Researcher: The target is a TetR/AcrR family transcriptional regulator from Dielma fastidiosa.

Target sequence: MKTKKEILKTARKLFNEYGYANTSMRDISNALNMTVGNLTYHFKKKHDIFFALMNEIELAEPQALAVSLLDFHKLIAELLEGMVKNRFFFSDFKLFATIEGSVSPLVKNEKFLRLAVKQLSNLQTEGFFNDFNESRMISTMRICLLAHLAWISDNPDSNDQKNFLFDHWQLLMPYFTEKGWQCYQQEIEPLLR

Starting binder: MKLLINVFLYEIILIALQIKIKALEEKIANGDGDDLDDDKEFLEELKERAERLEEALEKEADS

Computed backbone of the complex, before any changes:
């Protein structure tokens, strides 16, 4: 429904800007120029809106293994963009970091890390990397994920995202072959400067 | 394949849900907030959704 879609769009903006806890149903209805009663006809409680937004979350997902550095760059950039768009959902990282032993779910995010390793391994097979063993791939991608989650809570702008992507590539640079360097300089570096 | 795509997405969402659950448990334990019953209802649904995602991930990951 168009009205439900506009409610969700407005609520996402307010949740991203002020936080879920600091946004009321009245804040949402006022931003839409509708009554609270009209809003609650569509969504009875604030958390119903939260779960509707959760169901709409779209993050970049690989359709196939990357065969170029540019493919990998686009995948990471789209994933980061999706997380920023839904920052209200991902922004509690600082609370997570303060709970001893609670870093374990990020460290145990095996499927995400395995998919990232599969991407990097294919790029190594294609000749872009050398001496990049699986343990180093896992460690590198885990650090990148943790850094991104920490930065999302600060509401990063487009320059922050470019800087983050640049840092991603800097972590991979020690493993570039000559082909990897040439492709990075031709196809990736211009997108970051 | 869309099912494989959903498994990847589910794991990222599950981490975010686990963080939300911990934050809300702390809020409830500290007596913060204006509507304890609403917060408890939200927490229960968060936990239910996290459990369903964990079950989906286990079914897809097992071989």
């Amino acid at each position: 429904m168009k009205t439900k879609k506009e409610i969700l769009k407005t609520a996402r903006k307010l949740f991203n800007e002020y936080g879920y806890a600091n946004t009321s149903m009245r804040d949402i209805s006022n931003a839409l120029n509708m009554t609270v009663g009209n809003l609650t006809y569509h969504f009875k409680k604030k958390h119903d809106i939260f779960f509707a937004l959760m169901n709409e979350i779209e993050l970049a997902e690989p359709q196939a293994l990357a065969v170029s550095l540019l493919d990998f760059h686009k995948l990471i950039a789209e994933l980061l963009e999706g997380m920023v768009k839904n920052r209200f959902f991902f922004s509690d990282f600082k609370l997570f970091a303060t709970i001893e032993g609670s870093v374990s779910p990020l460290v145990k995010n095996e499927k995400f890390l395995r998919l990232a390793v599969k991407q990097l391994s294919n790029l190594q097979t294609e000749g872009f990397f050398n001496d990049f063993n699986e343990s180093r791939m896992i460690s590198t991608m885990r650090i990148c994920l943790l850094a991104h989650l920490a930065w999302i809570s600060d509401n990063p702008d487009s320059n922050d995202q470019k800087n983050f992507l640049f840092d991603h590539w800097q972590l991979l640079m020690p493993y570039f072959t000559e082909k990897g360097w040439q492709c990075y300089q031709q196809e990736i570096e211009p997108l970051l400067r | 394949m869309k099912l494989l795509i959903n498994v990847f997405l589910y794991e990222i969402i599950l981490i975010a849900l686990q963080i939300k659950i911990k934050a809300l448990e702390e809020k409830i334990a500290n007596g913060d907030g204006d509507d304890l019953d609403d917060d408890k209802e939200f927490l229960e649904e968060l936990k239910e959704r996290a459990e369903r995602l964990e079950e989906a991930l286990e079914k897809e990951a097992d071989s």

Structures and effects on binding alike are computed, the latter from how a structure prediction model judges the interface, and nothing here is measured. The first variant puts two mutations in the binder's helix 2, F42L and R49A. What happens?

Modeller: Together they are predicted to diminish binding by a wide margin, so the running best is still the starting design. There, the binder's F42 lies against the target's Y20, H47, F50 and F51, while R49 rests on F51 and hydrogen-bonds to N55. The variant gives no reliable pose, so its new contacts can't be read. Leucine has no aromatic ring and alanine's side chain can't hydrogen-bond, so both changes plausibly cost something, but the pair can't be separated.

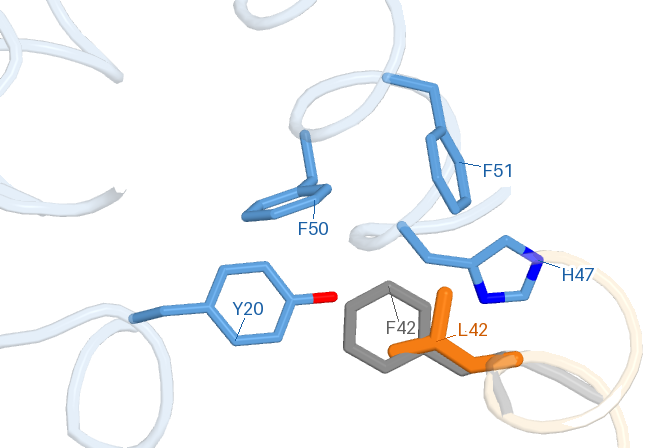
Binder mutation F42L beside the target's Y20, H47, F50 and F51, with the old side chain in gray, the new one in orange, the target's residues in blue, and the variant laid onto the earlier pose. Throughout, dashed lines are the polar contacts of just the one model drawn; the text goes by what most predictions agree on, which may be fewer bonds.

Researcher: Next, also on the starting design: L4E in the loop before helix 1, with L53V in helix 2.

Modeller: Predicted binding is improved, and both mutations join the running best. Neither leucine has a steady contact beforehand. Afterwards E4 only brushes the target's P62, and V53 only brushes M54. The larger change is a shifted pose: the binder's M1 and L3 gain backbone-to-backbone hydrogen bonds with the target's L65 and Q63, while F8 leaves F112 and L57 leaves K111. The contacts don't show which mutation matters, or quite why the pair helps.

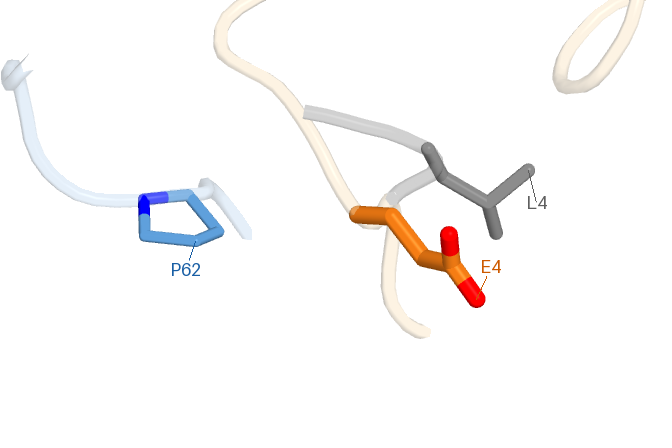
Binder mutation L4E near the target's P62.

Researcher: Now a single mutation in helix 1, E11Q, which swaps a charged side chain for a neutral one of similar size.

Modeller: E11Q is expected to help, and it is carried forward. Residue 11 rests on the target's F112 both before and after, so its own contact hardly explains the gain. What moves is the neighbouring F8, which leaves F72, I76 and Q119 for C144, L145 and H148. One inference is that a neutral amide sits more easily than a full negative charge beside an aromatic ring.

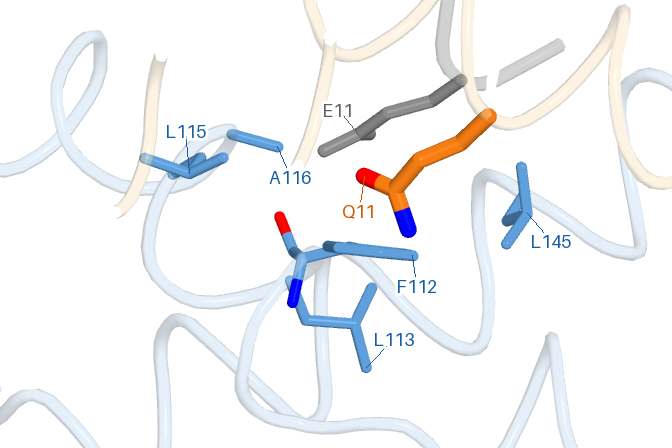
Binder mutation E11Q with the target's F112, L113, L115, A116 and L145.

Researcher: On that running best, a variant pairs E4T in the loop with R49I in helix 2.

Modeller: This pair is predicted to impair binding severely, and neither mutation is kept. In the running best, R49 lies against the target's F51 and M54, hydrogen-bonds to N55 and forms a salt bridge with E58. E4 has only a loose contact with P62. No trustworthy pose comes back for the variant. Isoleucine could still offer a greasy surface, but it can neither hydrogen-bond through its side chain nor pair with E58, which may be the larger loss.

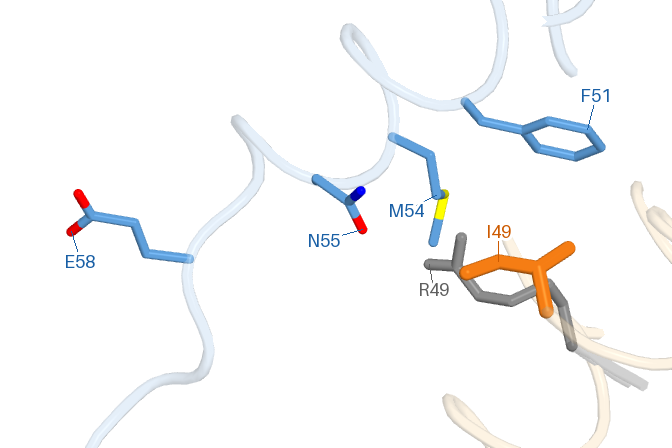
Binder mutation R49I with the target's F51, M54, N55 and E58.

Researcher: What about N6S in the loop together with K20Q in helix 1?

Modeller: Predicted binding is greatly reduced, so the running best stands. K20 starts out against the target's F50 and F89, with a hydrogen bond to the backbone of F89 and a salt bridge to D92. Q20 keeps the hydrogen bond and the contact with F50, but loses F89 and the salt bridge. Meanwhile, S6 gives up N6's contact with Q63. The missing positive charge opposite D92 is a likely part of the problem, though N6S may contribute.

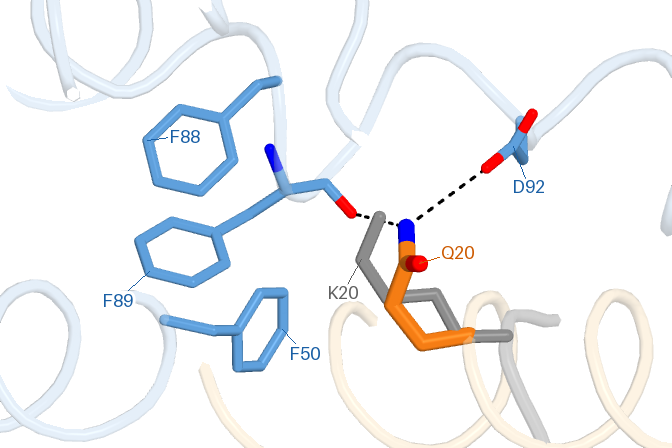
Binder mutation K20Q with the target's F50, F88, F89 and D92.

Researcher: The next variant has four mutations: L9R and A23D in helix 1, E58D and A61G in helix 2.

Modeller: The set is predicted to diminish binding strongly, and none of it is kept. The binder's L9 lies against the target's L79 and F90, but R9 ends up against L59 instead. E58 loses its salt bridge with K111 and its contact with F112 when shortened to aspartate, and G61 no longer rests firmly on K111 and L115. D23 sits loosely near D92, another negative charge. The pose shifts too, and F8 leaves M141, C144 and L145. Putting a charged arginine where a greasy leucine sat probably hurts, but four changes at once can't be ranked.

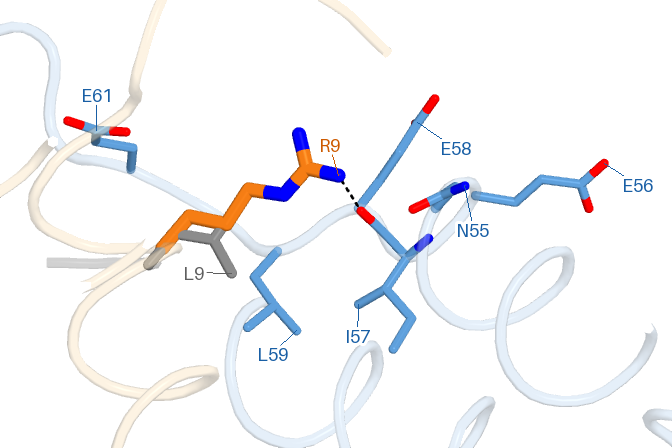
Binder mutation L9R near the target's N55, E56, I57, E58, L59 and E61, with the old binder laid onto the new pose.

Researcher: I15F, alone, in the middle of helix 1?

Modeller: It is expected to hurt badly, and here the mutation stands alone, so the effect is its own. I15 touches the target's V103, L106, L145 and L149. F15 keeps only L106 from that group and adds F93. Nearby, F8 gives up M141 and C144 for F112. Phenylalanine is just as greasy but bulkier, so the likely issue is fit rather than polarity. The running best keeps I15.

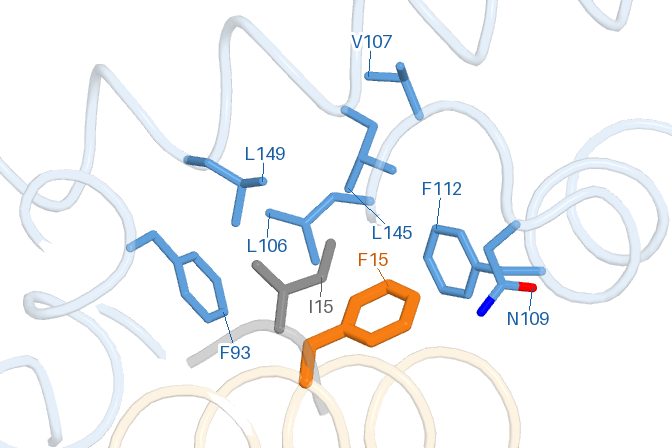
Binder mutation I15F with the target's F93, L106, V107, N109, F112, L145 and L149.

Researcher: Then a variant with L3V and E4L in the loop, Y10F in helix 1 and E54R in helix 2.

Modeller: Predicted binding is essentially unchanged, and the running best isn't replaced. L3 trades its backbone-to-backbone hydrogen bond with the target's Q63 and its contact with L65 for a contact with P62, while L4 picks up a backbone-to-backbone bond with Q63. F10 still rests on E58 but loses Y10's hydrogen bond to that residue's backbone. Residue 54 is only loosely near F112 either way. Gains and losses seem to cancel, as far as the contacts show.

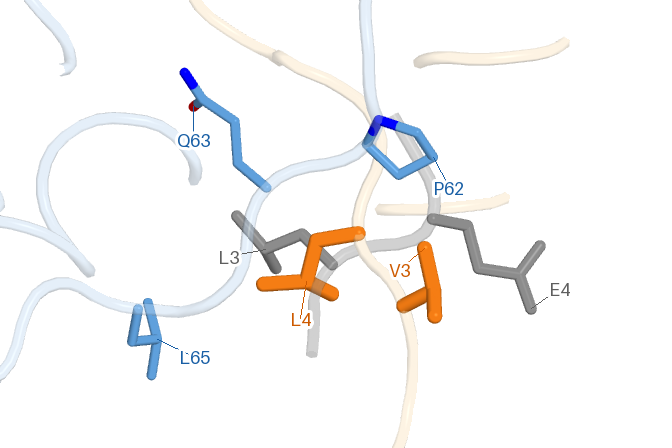
Binder mutations L3V and E4L with the target's P62, Q63 and L65, the old binder laid onto the new pose.

Researcher: Another set of four: L3K in the loop, V7P and A16N in helix 1, and E45R in helix 2.

Modeller: Together they are predicted to boost binding, and all four enter the running best. The clearest change is at residue 45. E45 rests on the target's F51 with its negative charge close to that of D48, whereas R45 touches H47 and F51 and forms a salt bridge with D48. P7 keeps V7's contact with L115, and N16 adds F90 to A16's contact with F89. K3 gives up L3's contacts with Q63 and L65. Swapping repulsion for attraction at D48 is a reasonable explanation, but the set doesn't isolate it.

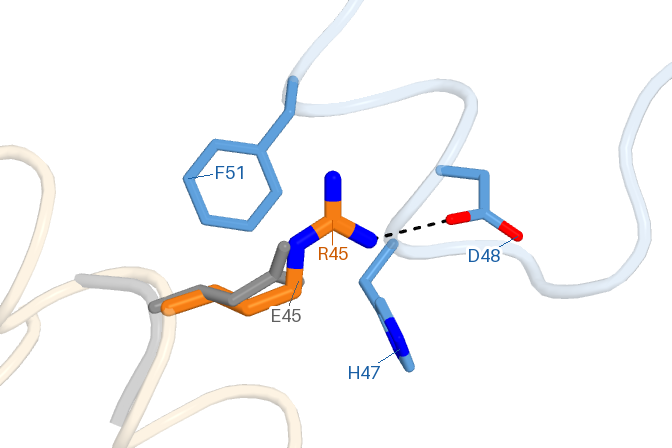
Binder mutation E45R with the target's H47, D48 and F51.

Researcher: On this new running best, E4H goes in the loop, with Y10H, I19W and K20N in helix 1.

Modeller: The variant is predicted to impair binding heavily, so nothing changes in the running best. I19 normally lies against the target's D92, F93, L95 and I99; W19 keeps only F93 and moves onto K94, S104 and P105. N20 hydrogen-bonds to the backbones of F93 and L95, but K20's salt bridge with D92 is gone. H4 and H10 make only loose contacts. The whole pose shifts. Losing the charge at 20 and adding bulk at 19 are both plausible causes.

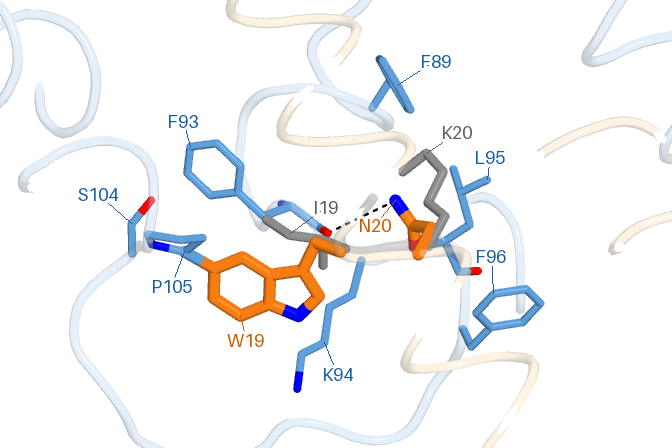
Binder mutations I19W and K20N with the target's F89, F93, K94, L95, F96, S104 and P105, the old binder laid onto the new pose.

Researcher: And I5R in the loop with E41R, L46M and L57V in helix 2?

Modeller: Predicted binding is reduced, though less drastically than in the last variant, and the set is dropped. L46 rests on the target's F50 and F51, and M46 keeps only F51. V57 loses L57's contact with F112, and R41 has a looser hold on H47 than E41 had. R5 stays loosely placed near Q63. Valine is smaller than leucine, which may explain the lost contact at 57, but the overall drop can't be pinned on one mutation.

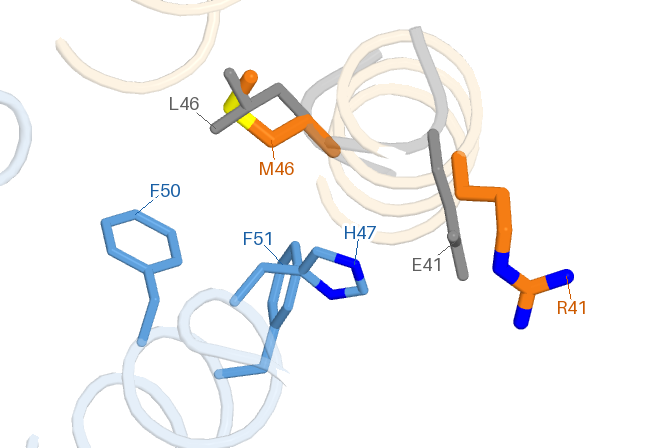
Binder mutations L46M and E41R with the target's H47, F50 and F51.

Researcher: K22T, alone, near the end of helix 1?

Modeller: It leaves predicted binding about where it was, so K22 stays. Both side chains rest on the target's I99. T22 adds a hydrogen bond to S102, and the binder's Q18 also comes into contact with S102. K22 has no salt bridge in the running best, so removing its charge gives up little that the contacts show. Why the extra hydrogen bond brings no predicted gain is unclear.

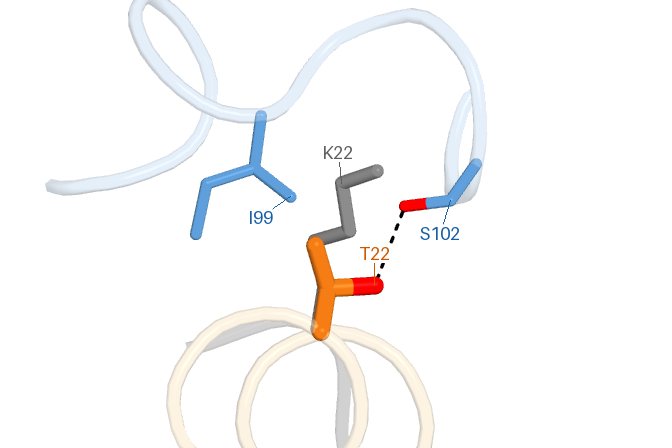
Binder mutation K22T with the target's I99 and S102.

Researcher: Next, N16L in helix 1 with F42A in helix 2.

Modeller: The pair is expected to hurt a great deal, and the running best holds. L16 lies against the target's F89 and F90, just as N16 does. A42 keeps H47 but loses Y20, F50 and F51. Elsewhere, Q11 loses its hydrogen bond to the backbone of L106. Alanine is far too small to replace an aromatic ring, so F42A is the likelier culprit, though N16L isn't cleared.

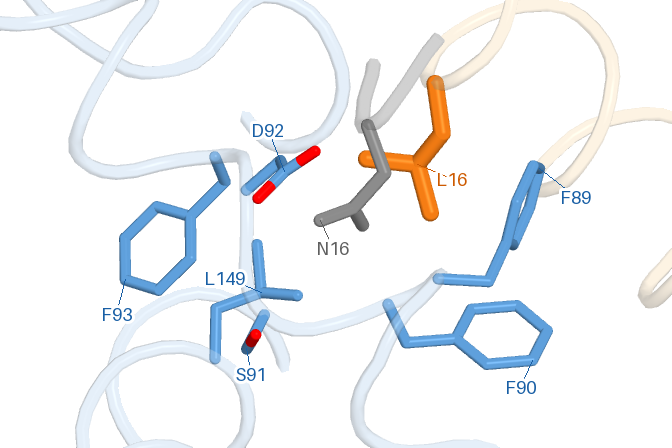
Binder mutation N16L with the target's F89, F90, S91, D92, F93 and L149.

Researcher: Now E4D and N6M in the loop, with D38E and E41R in helix 2.

Modeller: Binding is predicted to be much weaker, and all four are set aside. In the running best, N6 hydrogen-bonds to the target's Q63, D38 pairs with K45 and hydrogen-bonds to H47, and E41 rests on H47. E4 is only loosely placed. The variant has no dependable pose to compare. Methionine is a poor substitute for asparagine's polar group, which may matter at Q63, but D38E preserves its charge, and the contacts can't say which mutation does the damage.

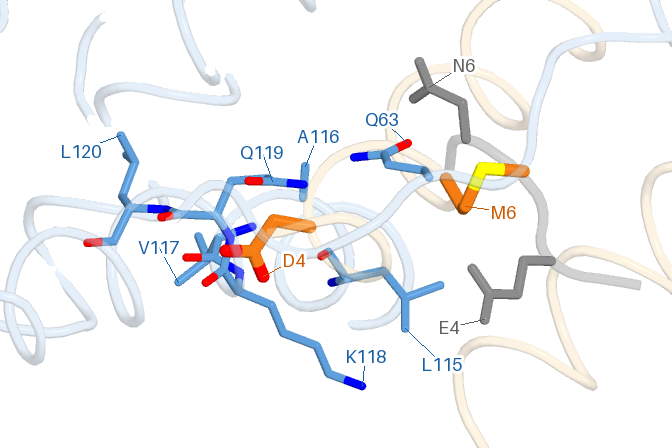
Binder mutations N6M and E4D with the target's Q63, L115, A116, V117, K118, Q119 and L120, the variant laid onto the earlier pose.

Researcher: L14W, a single mutation in helix 1?

Modeller: Predicted binding is unchanged, and L14 remains. Leucine and tryptophan both rest on the target's L106. Around them, I19 gains F96 and R45 gains a hydrogen bond to H47, while Q11 loses its bond to the backbone of L106 and I15 loses V103 and V107. A greasy side chain of either size seems to be tolerated here.

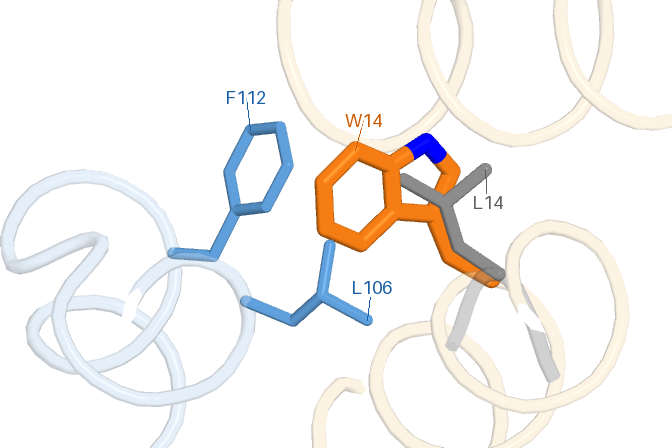
Binder mutation L14W with the target's L106 and F112.

Researcher: And D38Y with L57Y, both in helix 2?

Modeller: They are predicted to diminish binding sharply, so the running best is untouched. D38 has its salt bridge with the target's K45 and hydrogen bond to H47, and L57 rests on F112. The variant's pose is too uncertain to read. Tyrosine carries no negative charge to offer K45, a plausible loss, but L57Y changes at the same time.

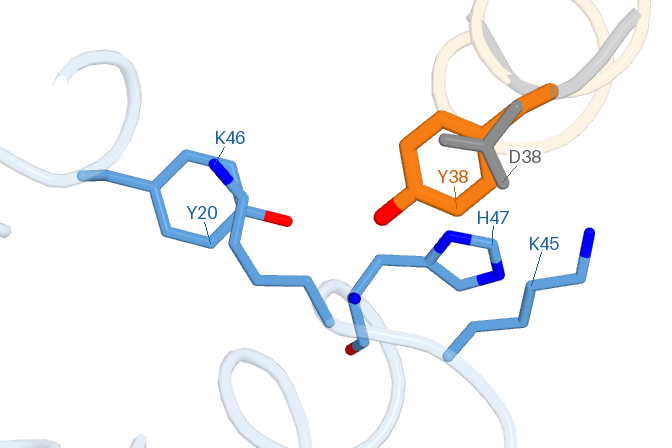
Binder mutation D38Y with the target's Y20, K45, K46 and H47, the variant laid onto the earlier pose.

Researcher: Which design is the overall best?

Modeller: It is the running best formed by L3K, V7P, A16N and E45R on top of L4E, L53V and E11Q. Its predicted binding is far better than the starting design's.

Final binder: MKKEINPFLYQIILINLQIKIKALEEKIANGDGDDLDDDKEFLERLKERAERVEEALEKEADS

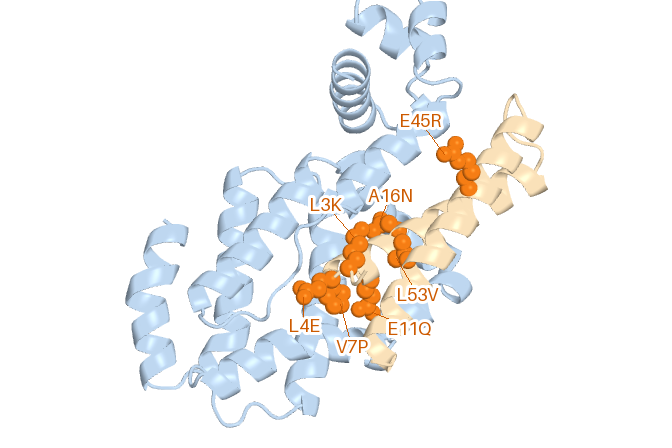
The whole final complex, with the target in pale blue, the binder in pale orange, and the side chains that differ from the start as orange spheres.

Researcher: So what does this target want from a binder?

Modeller: The predictions favor a greasy face on helix 1. F8, L9, I12, I13, I15, L17 and I19 meet target residues such as M83, F89, F90, L106 and L145. Position 15 has the firmest lesson: isoleucine suits it, and bulkier phenylalanine alone costs a lot. Arginine at 9 and tryptophan at 19 appear only in losing sets, so avoiding them is sensible but less certain.

Charges should answer the target's own. K20 faces D92, and both variants that neutralize it fare far worse, though with other mutations present. R45 facing D48 belongs to an improving set. R49 reaches N55 and E58, and neither alanine nor isoleucine holds up there, again in company. D38 faces K45, and both variants that change it fail, even the one that keeps the charge. At 11, neutral glutamine is favored over glutamate.

On helix 2, an aromatic ring at 42 looks valuable against Y20, H47, F50 and F51, since leucine and alanine both appear in heavy losses. Leucines at 46 and 57 are also best left alone, on weaker evidence. Positions 14 and 22 are more forgiving: the single mutations tested there change little.